Side-chain swaps in a minibinder against a large polyvalent protein associated domain-containing protein

The target is a large polyvalent protein associated domain-containing protein, or possibly one domain of it. Its site combines tyrosine-rich strands and loops with helical segments and several acidic side chains.

Target sequence: MSKKVWVYDPQSGGVRIPDKIKPIIRERILSHAKENYSGKYNRIDVRFRSKFCYIDAYIEPYVSPDYDPELFGGKSREERTEELRKFPTHLCRLRYFGDDNKWTMTYYSYGQMNYEPCYFDNGTWHGTPEEAFDSSSMYLDG

Starting binder, 63 residues in three helices: MRRLTKRQRILISEAEYAIAEIRRSASIGEDIELIRWLAHIMRKNGVFDHAAETLQQAREILS

Predicted starting complex, target first:
């Protein structure tokens, strides 16, 4: 499985994100979130490293109605909630190809605890940062 | 009834991985709460039968 993804990786390559476009890309993502996901997050964090752009969200955490403090060393529901508020929820990672509207993406899989390759919702390998946000926004539904 | 969307397929797959992981976990509380969170999101995304099955599997593991 992982070896097939590595050999078949159509998302390889990419180029370093120029420093001068980083504020532009950040503002596009923040504006998109504000316009379309208002009330579903406390803060959106955008980070850049080499060819990659990482999008995280700080959200109000889910702690289940059946939360059991004994499974958490006696931590109350309120203590657990405050602890979770401090960690971001990972949404996606974008890879840059020299065109501000042409990125590949991965979403963060919490089941696998890793970024996983992903098509955009229209079935294409490339899309905009806004489209990548939308494709990985399921974690904001709660 | 309807074909699953990409979002729905991802959520189902994540829940399946989380259920499989819990049997190896040293941190069962965190894994159970993750599973409950994923099921909650699945319900918000219209995959009610899968969410119910996921929660049932979690209950069986805890019992």
């Amino acid at each position: 499985m992982s070896k097939k993804v590595w050999v078949y990786d159509p998302q390889s390559g990419g180029v370093r994100i120029p420093d001068k476009i980083k504020p532009i890309i950040r503002e596009r993502i923040l504006s998109h979130a504000k316009e379309n996901y208002s009330g579903k997050y406390n803060r959106i964090d955008v980070r850049f490293r080499s060819k990659f752009c990482y999008i995280d969200a700080y959200i109000e955490p889910y702690v289940s109605p059946d939360y059991d403090p004994e499974l958490f060393g006696g931590k109350s529901r309120e203590e657990r909630t405050e602890e979770l508020r401090k960690f971001p929820t990972h949404l996606c990672r974008l890879r840059y190809f020299g065109d501000d509207n042409k990125w590949t993406m991965t979403y963060y899989s919490y089941g696998q605890m890793n970024y996983e390759p992903c098509y955009f919702d229209n079935g294409t390998w490339h899309g905009t940062p806004e489209e990548a946000f939308d494709s990985s926004s399921m974690y904001l539904d709660g | 009834m309807r074909r699953l969307t990409k979002r729905q397929r991802i959520l189902i797959s994540e829940a399946e991985y989380a259920i499989a992981e819990i049997r190896r976990s040293a941190s069962i509380g965190e894994d159970i709460e993750l599973i409950r969170w994923l099921a909650h999101i699945m319900r918000k995304n219209g995959v009610f039968d899968h969410a119910a099955e996921t929660l049932q599997q979690a209950r069986e593991i805890l019992s």

Binder helix 1 lies against the target's Y107 to Q112, C118 to D121 and D134 to D141. Helix 2 shares some of that surface and extends to the target's Y62 to F72. All structures and binding effects here come from prediction, and none has been measured. Each variant makes its swaps in the baseline, the best binder design so far, and is compared with it.

1. Binder I10 packs against target Y107 and M138, while K44 rests on target D141. What do I10K and K44G do together? The variant scores far below the baseline, and no reliable complex emerges. Placing a charge against an aromatic ring and a methionine may be costly, and glycine may loosen helix 2, but the two effects cannot be separated.

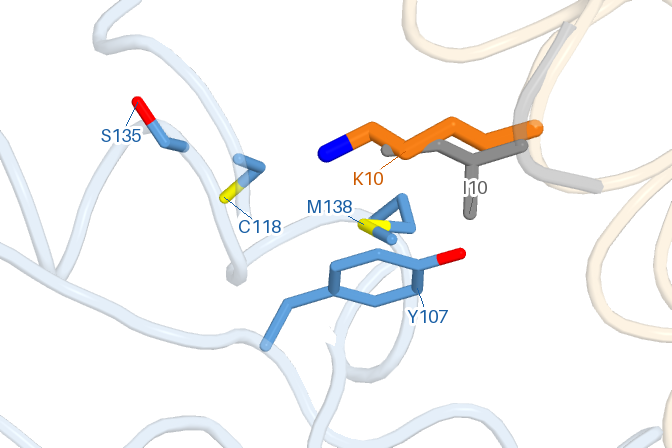
I10K beside target Y107, C118, S135 and M138, with the old side chain gray, the new one orange and target residues blue. These views use one predicted model apiece and draw its polar contacts as dashes; a bond that most other predictions lack is treated as absent in the text.

2. Binder W37 sits among target Y62, Y110 and Y139. How does the smaller side chain of W37L fare? The calculation favors it, and it becomes the baseline. Leucine keeps Y62 and Y139 but gives up Y110. Binder L38 now reaches Y139, I41 meets target D141, and R7 bonds to the backbone of target S137. In this setting, less bulk may let neighboring residues settle closer.

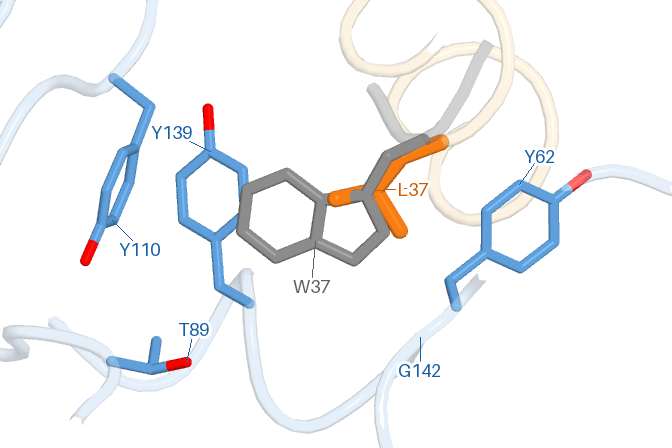
W37L among target Y62, T89, Y110, Y139 and G142.

3. I22, in binder helix 1, has no lasting contact with the target. Does I22A matter? It scores above the baseline and is carried forward. Alanine also stays clear of the target. Elsewhere, binder E30 gains a salt bridge to target R80, and K44 loses a hydrogen bond to the backbone of target D141. Any benefit is presumably indirect, perhaps through how the helices sit together.

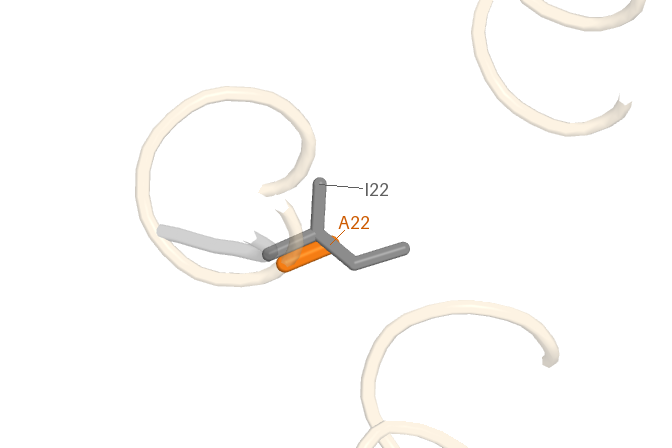
I22A, with no target residue near enough to draw.

4. Binder E14 hydrogen-bonds to target S109, Y139 and the backbone of Y110 and G111. Y17 lies on target G111 and Q112, and G29 grazes target L71 and F72. What follows from E14W, Y17S and G29F? The set is strongly disfavored by the calculation, which finds no convincing placement for the binder. Tryptophan probably cannot reproduce the polar network, and serine offers little packing surface, though this variant isolates none of the swaps.

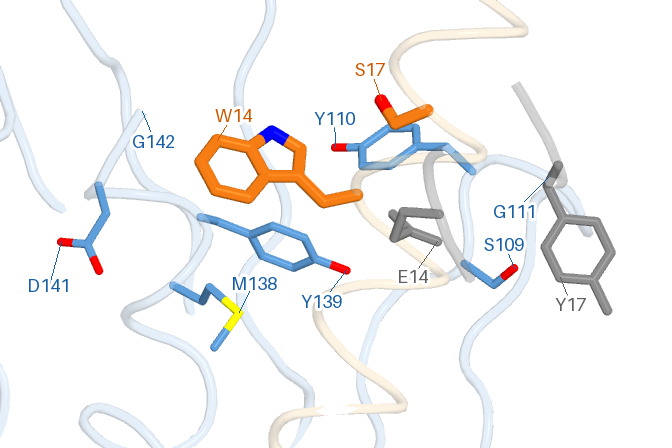
E14W and Y17S with target residues including S109, Y110, G111 and Y139.

5. Binder A18 only brushes target G111, as L62 on helix 3 does target L71. What comes of enlarging both, with A18L and L62F? The pair scores below the baseline. L18 packs against G111, while F62 makes no steady contact. Binder R7 loses its links to target D141 and the S137 backbone, and E14 loses its bond to target Y139. The added bulk may nudge helix 1 away from its polar partners.

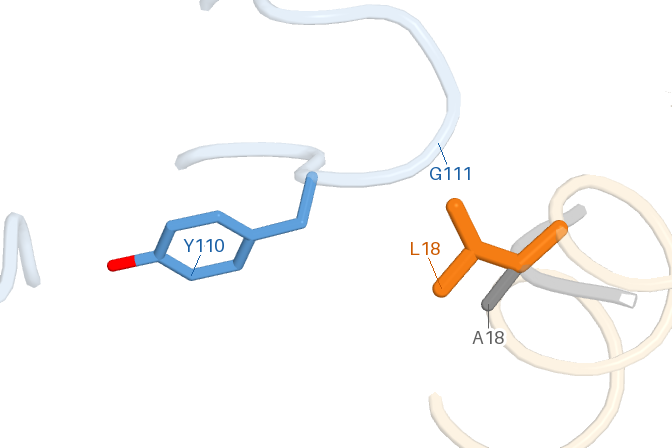
A18L next to target Y110 and G111.

6. Binder E14 bonds to target S109, Y139 and the Y110 and G111 backbone. How does E14Q, similar in length but neutral, compare? It is disfavored by the calculation. Glutamine retains the backbone and Y139 bonds and lies against S109 and G111, but no longer bonds to S109. Binder K6 and R7 also shed hydrogen bonds, and I10 leaves target M138, suggesting a less snug helix 1 in this background.

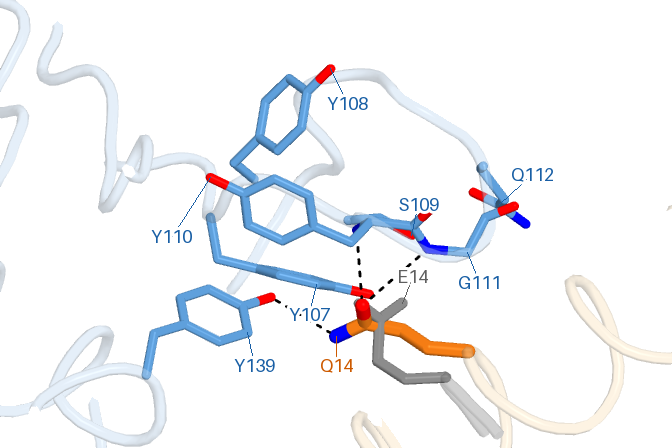
E14Q beside target Y107 through Q112 and Y139.

7. Binder R7 engages target D134, S137, M138 and D141, E14 holds the S109 to G111 stretch and Y139, and L37 touches target Y62 and Y139. Where do R7Y, E14I and L37Y leave the design? It scores far below the baseline, without a dependable bound arrangement. Tyrosine cannot supply arginine's salt bridge, and isoleucine's side chain cannot hydrogen-bond. Either loss could contribute, as could the change at 37.

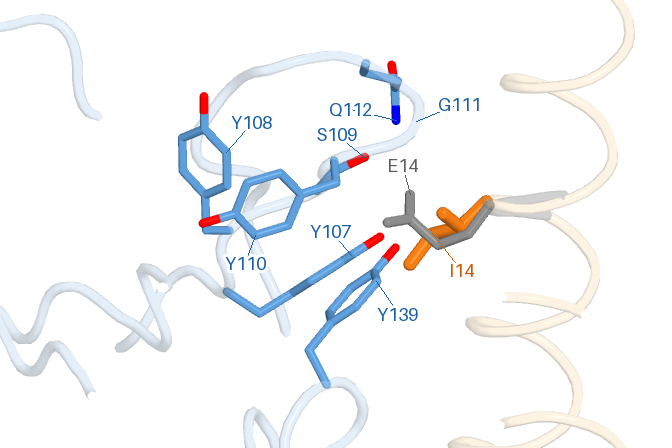
E14I laid onto the earlier design's pose, near target Y107 through Q112 and Y139.

8. Binder S27 lies in a loop with no regular target partner, while I41 contacts target M138, Y139, D141 and G142. What is the effect of S27D with I41L? This variant is favored by the calculation, and both swaps join the baseline. D27 just grazes target L71. L41 keeps only Y139 and D141, and binder H40 stops packing against G142. The contacts do not explain the gain, though leucine's preference for helices might contribute.

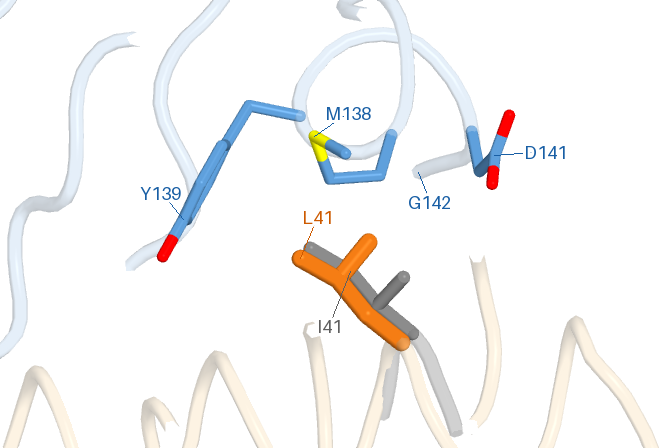
I41L against target M138, Y139, D141 and G142.

9. Binder E33 bonds to the side chain and backbone of target S64 and lies against Y67 and F72. How does this partly aromatic patch receive E33L? The variant scores far below the baseline. Leucine retains only F72, and a new salt bridge from binder R36 to target D66 comes with losses at binder K6, R7 and L37. The patch appears to reward glutamate's reach and polar tip over hydrophobicity alone.

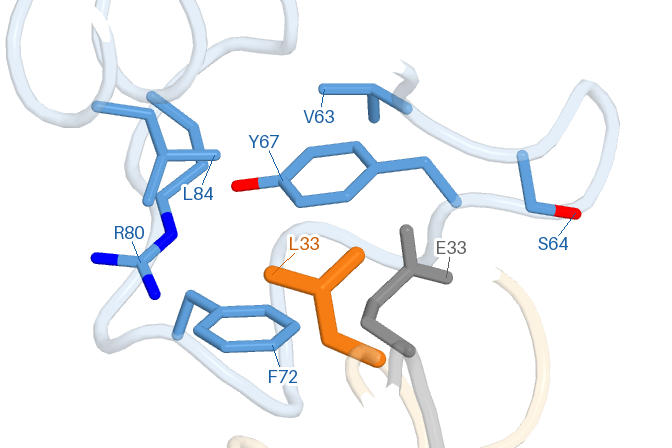
E33L with target residues including S64, Y67 and F72.

10. Binder R7 pairs with target D141, bonds to D134 and S137 and leans on M138, while L41 touches target Y139 and D141. What happens with R7M and L41G? The calculation disfavors them. Methionine preserves just the M138 contact, and glycine has no stable partner. Binder L38 and N45 also lose hold of target Y139 and D141, respectively. Both swaps plausibly loosen the fit around the target's last helix.

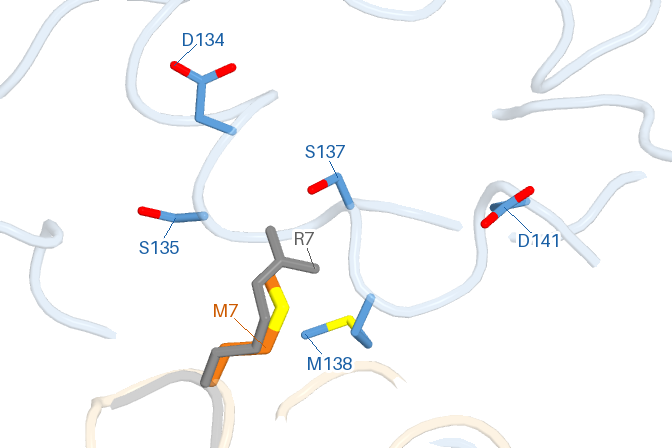
R7M near target D134, S135, S137, M138 and D141.

11. Binder I10 fits against target Y107 and M138, and G29 skims target L71 and F72. What results from I10W and G29V? They are heavily disfavored by the calculation, and the binder's position becomes uncertain. Tryptophan may be too large for its space, or valine may crowd a close approach that glycine allows. Neither is tested alone.

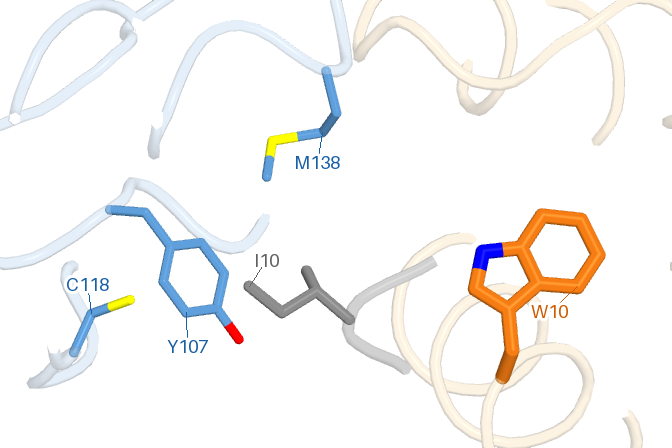
I10W laid onto the earlier design's pose, beside target Y107, C118 and M138.

12. Binder L34 rests on target Y110, and K44 now makes only glancing contact with target D141 and G142. How do L34Y and K44R perform? Together they score below the baseline. Y34 keeps Y110 and bonds to target Y139, while R44 bonds to the D141 backbone. However, binder L38 loses Y139, R7 loses the target S137 backbone, and K6 shifts from the side chain of target S135 to its backbone. The new bonds may come at the expense of the existing fit.

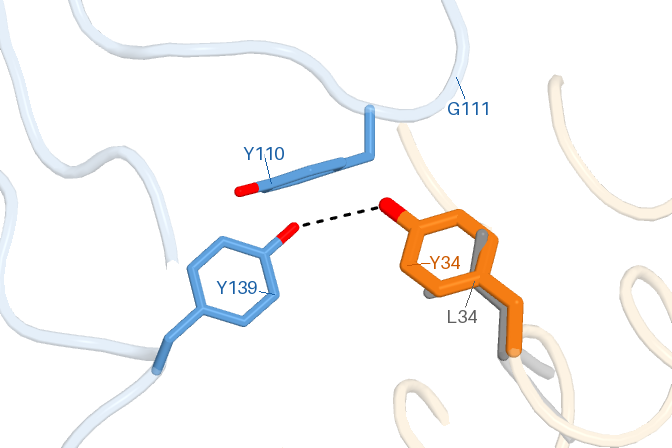
L34Y beside target Y110, G111 and Y139.

13. The ring of binder Y17 covers target G111 and Q112. What does Y17S do by itself? It scores far below the baseline, and no trustworthy complex is predicted. Serine keeps a hydroxyl but lacks the ring, so broad packing over this loop is probably what matters. This loss alone could account for variant 4, although that does not clear the other swaps there.

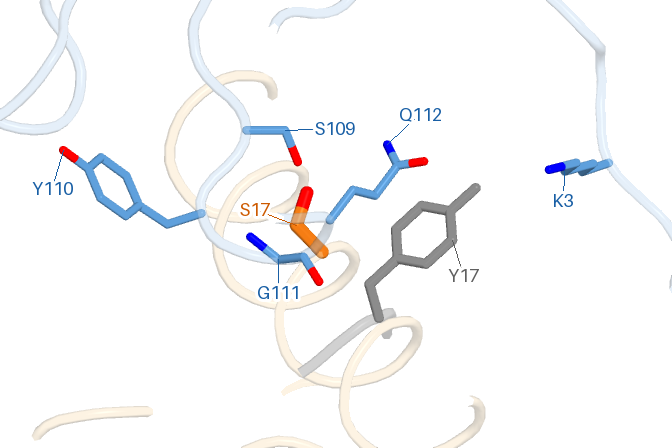
Y17S laid onto the earlier design's pose, with target K3 and S109 through Q112.

14. Binder E14 reaches target S109, Y139 and the backbone of Y110 and G111. What about E14D, with the same charge on a side chain one carbon shorter? The calculation strongly disfavors it and cannot place the binder with confidence. Aspartate probably falls short of these partners. Set beside the milder result for E14Q, this suggests that length matters more than charge here.

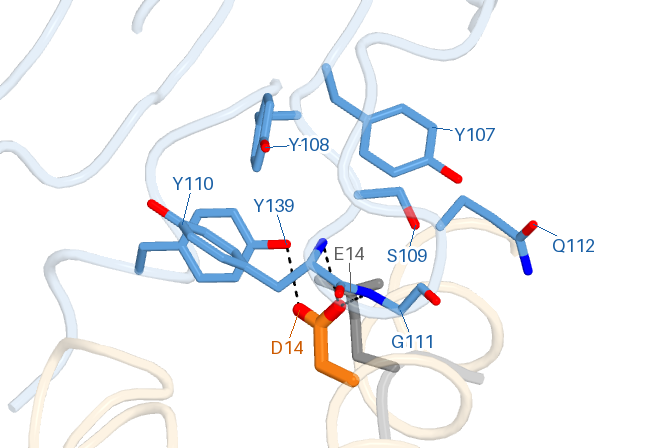
E14D near target Y107 through Q112 and Y139.

15. Binder E14 has those same partners, E21 has no persistent target contact, and L37 touches target Y62 and Y139. How do E14Q, E21K and L37W behave together? The variant scores above the baseline and replaces it. Q14 keeps the backbone and Y139 bonds, W37 regains target Y110, and K21 stays off the target. Binder K44 gains packing against target D141, while R7, I10 and L38 give up contacts. Q14 and W37 each lost an earlier single comparison, so K21 or the changed background may be responsible. The contacts do not settle it.

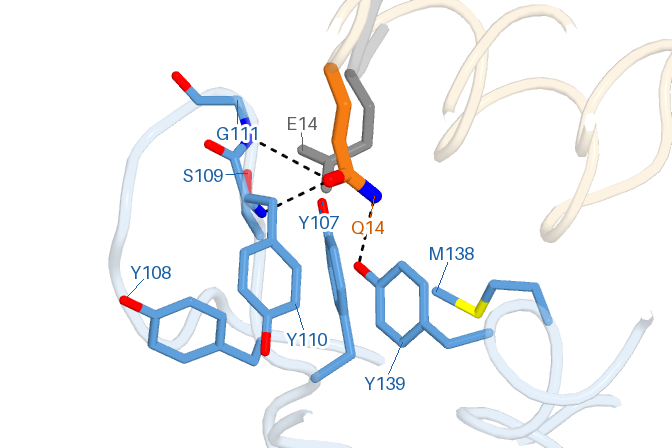
E14Q with target Y107 through G111, M138 and Y139.

16. Binder R7 engages target D134, S137, M138 and D141, E33 meets target S64, Y67 and F72, and R36 bonds to target S64 and D66. What do R7W, E33W and R36W bring? The trio is disfavored by the calculation. W7 lies against target Y107, S135 and M138 and bonds to D121. W33 touches target F72 and L84 and bonds to the Y62 backbone, while W36 spreads over S64, D66, Y67 and F72. This extensive packing apparently fails to repay the lost D141 salt bridge and S64 hydrogen bonds.

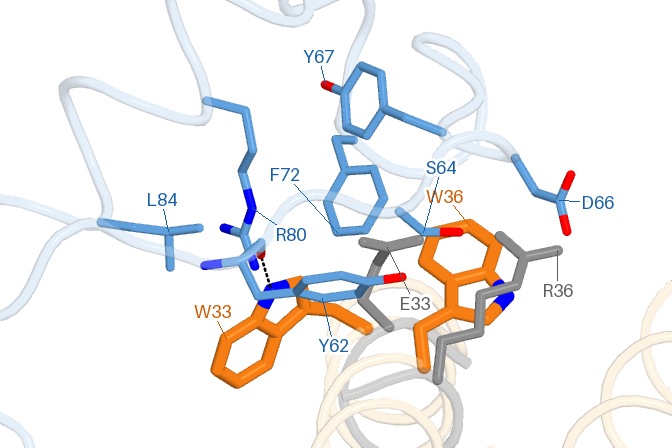
R36W and E33W with target residues including Y62, S64, D66, Y67 and F72.

17. Binder E30 leans on target F72 and forms a salt bridge with R80. What does E30V change? It scores about level with the baseline and is not carried forward. Valine hardly reaches either partner, which suggests that these contacts add little, perhaps because water competes for the charged groups.

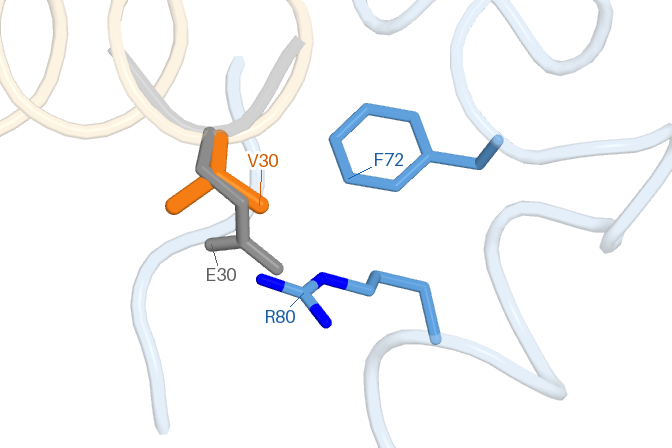
E30V next to target F72 and R80.

The best design is variant 15, which scores far above the start and has a confidently predicted interface. It carries E14Q, E21K, I22A, S27D and I41L, with position 37 back at tryptophan.

Final sequence: MRRLTKRQRILISQAEYAIAKARRSADIGEDIELIRWLAHLMRKNGVFDHAAETLQQAREILS

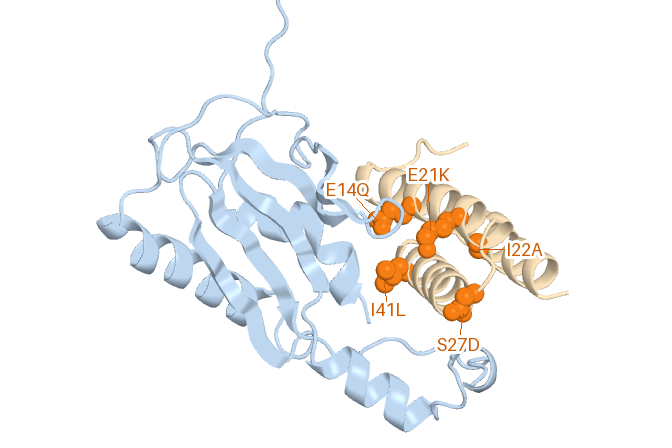
The whole final complex, with the target pale blue, the binder pale orange and side chains that differ from the start as orange spheres.

On binder helix 1, the predictions favor an aromatic ring at 17 over target G111 and Q112, and a polar side chain at 14 long enough to reach target Y139 and the Y110 and G111 backbone. Glutamate wins the direct comparison at 14, while glutamine serves in the final combination. K6 and R7 supply positive charges for target D121 and D141, and I10 and L11 offer moderate hydrophobic bulk to target Y107 and M138, though none of these is varied alone.

On helix 2, they favor glutamate at 33, bonding to target S64 alongside R36. Position 37 suits a hydrophobic residue among the target's tyrosines, leucine or tryptophan depending on the background, with leucines at 34 and 41 in the best design. The salt bridge from 30 appears dispensable, whereas a position off the interface, such as 22, can still matter.

The predictions argue most clearly against shortening 14, removing the ring at 17 and putting leucine at 33. Combined swaps also counsel caution with charge or great bulk at 10, larger residues at 29, glycine at 41 or 44, and added packing that displaces established hydrogen bonds and salt bridges.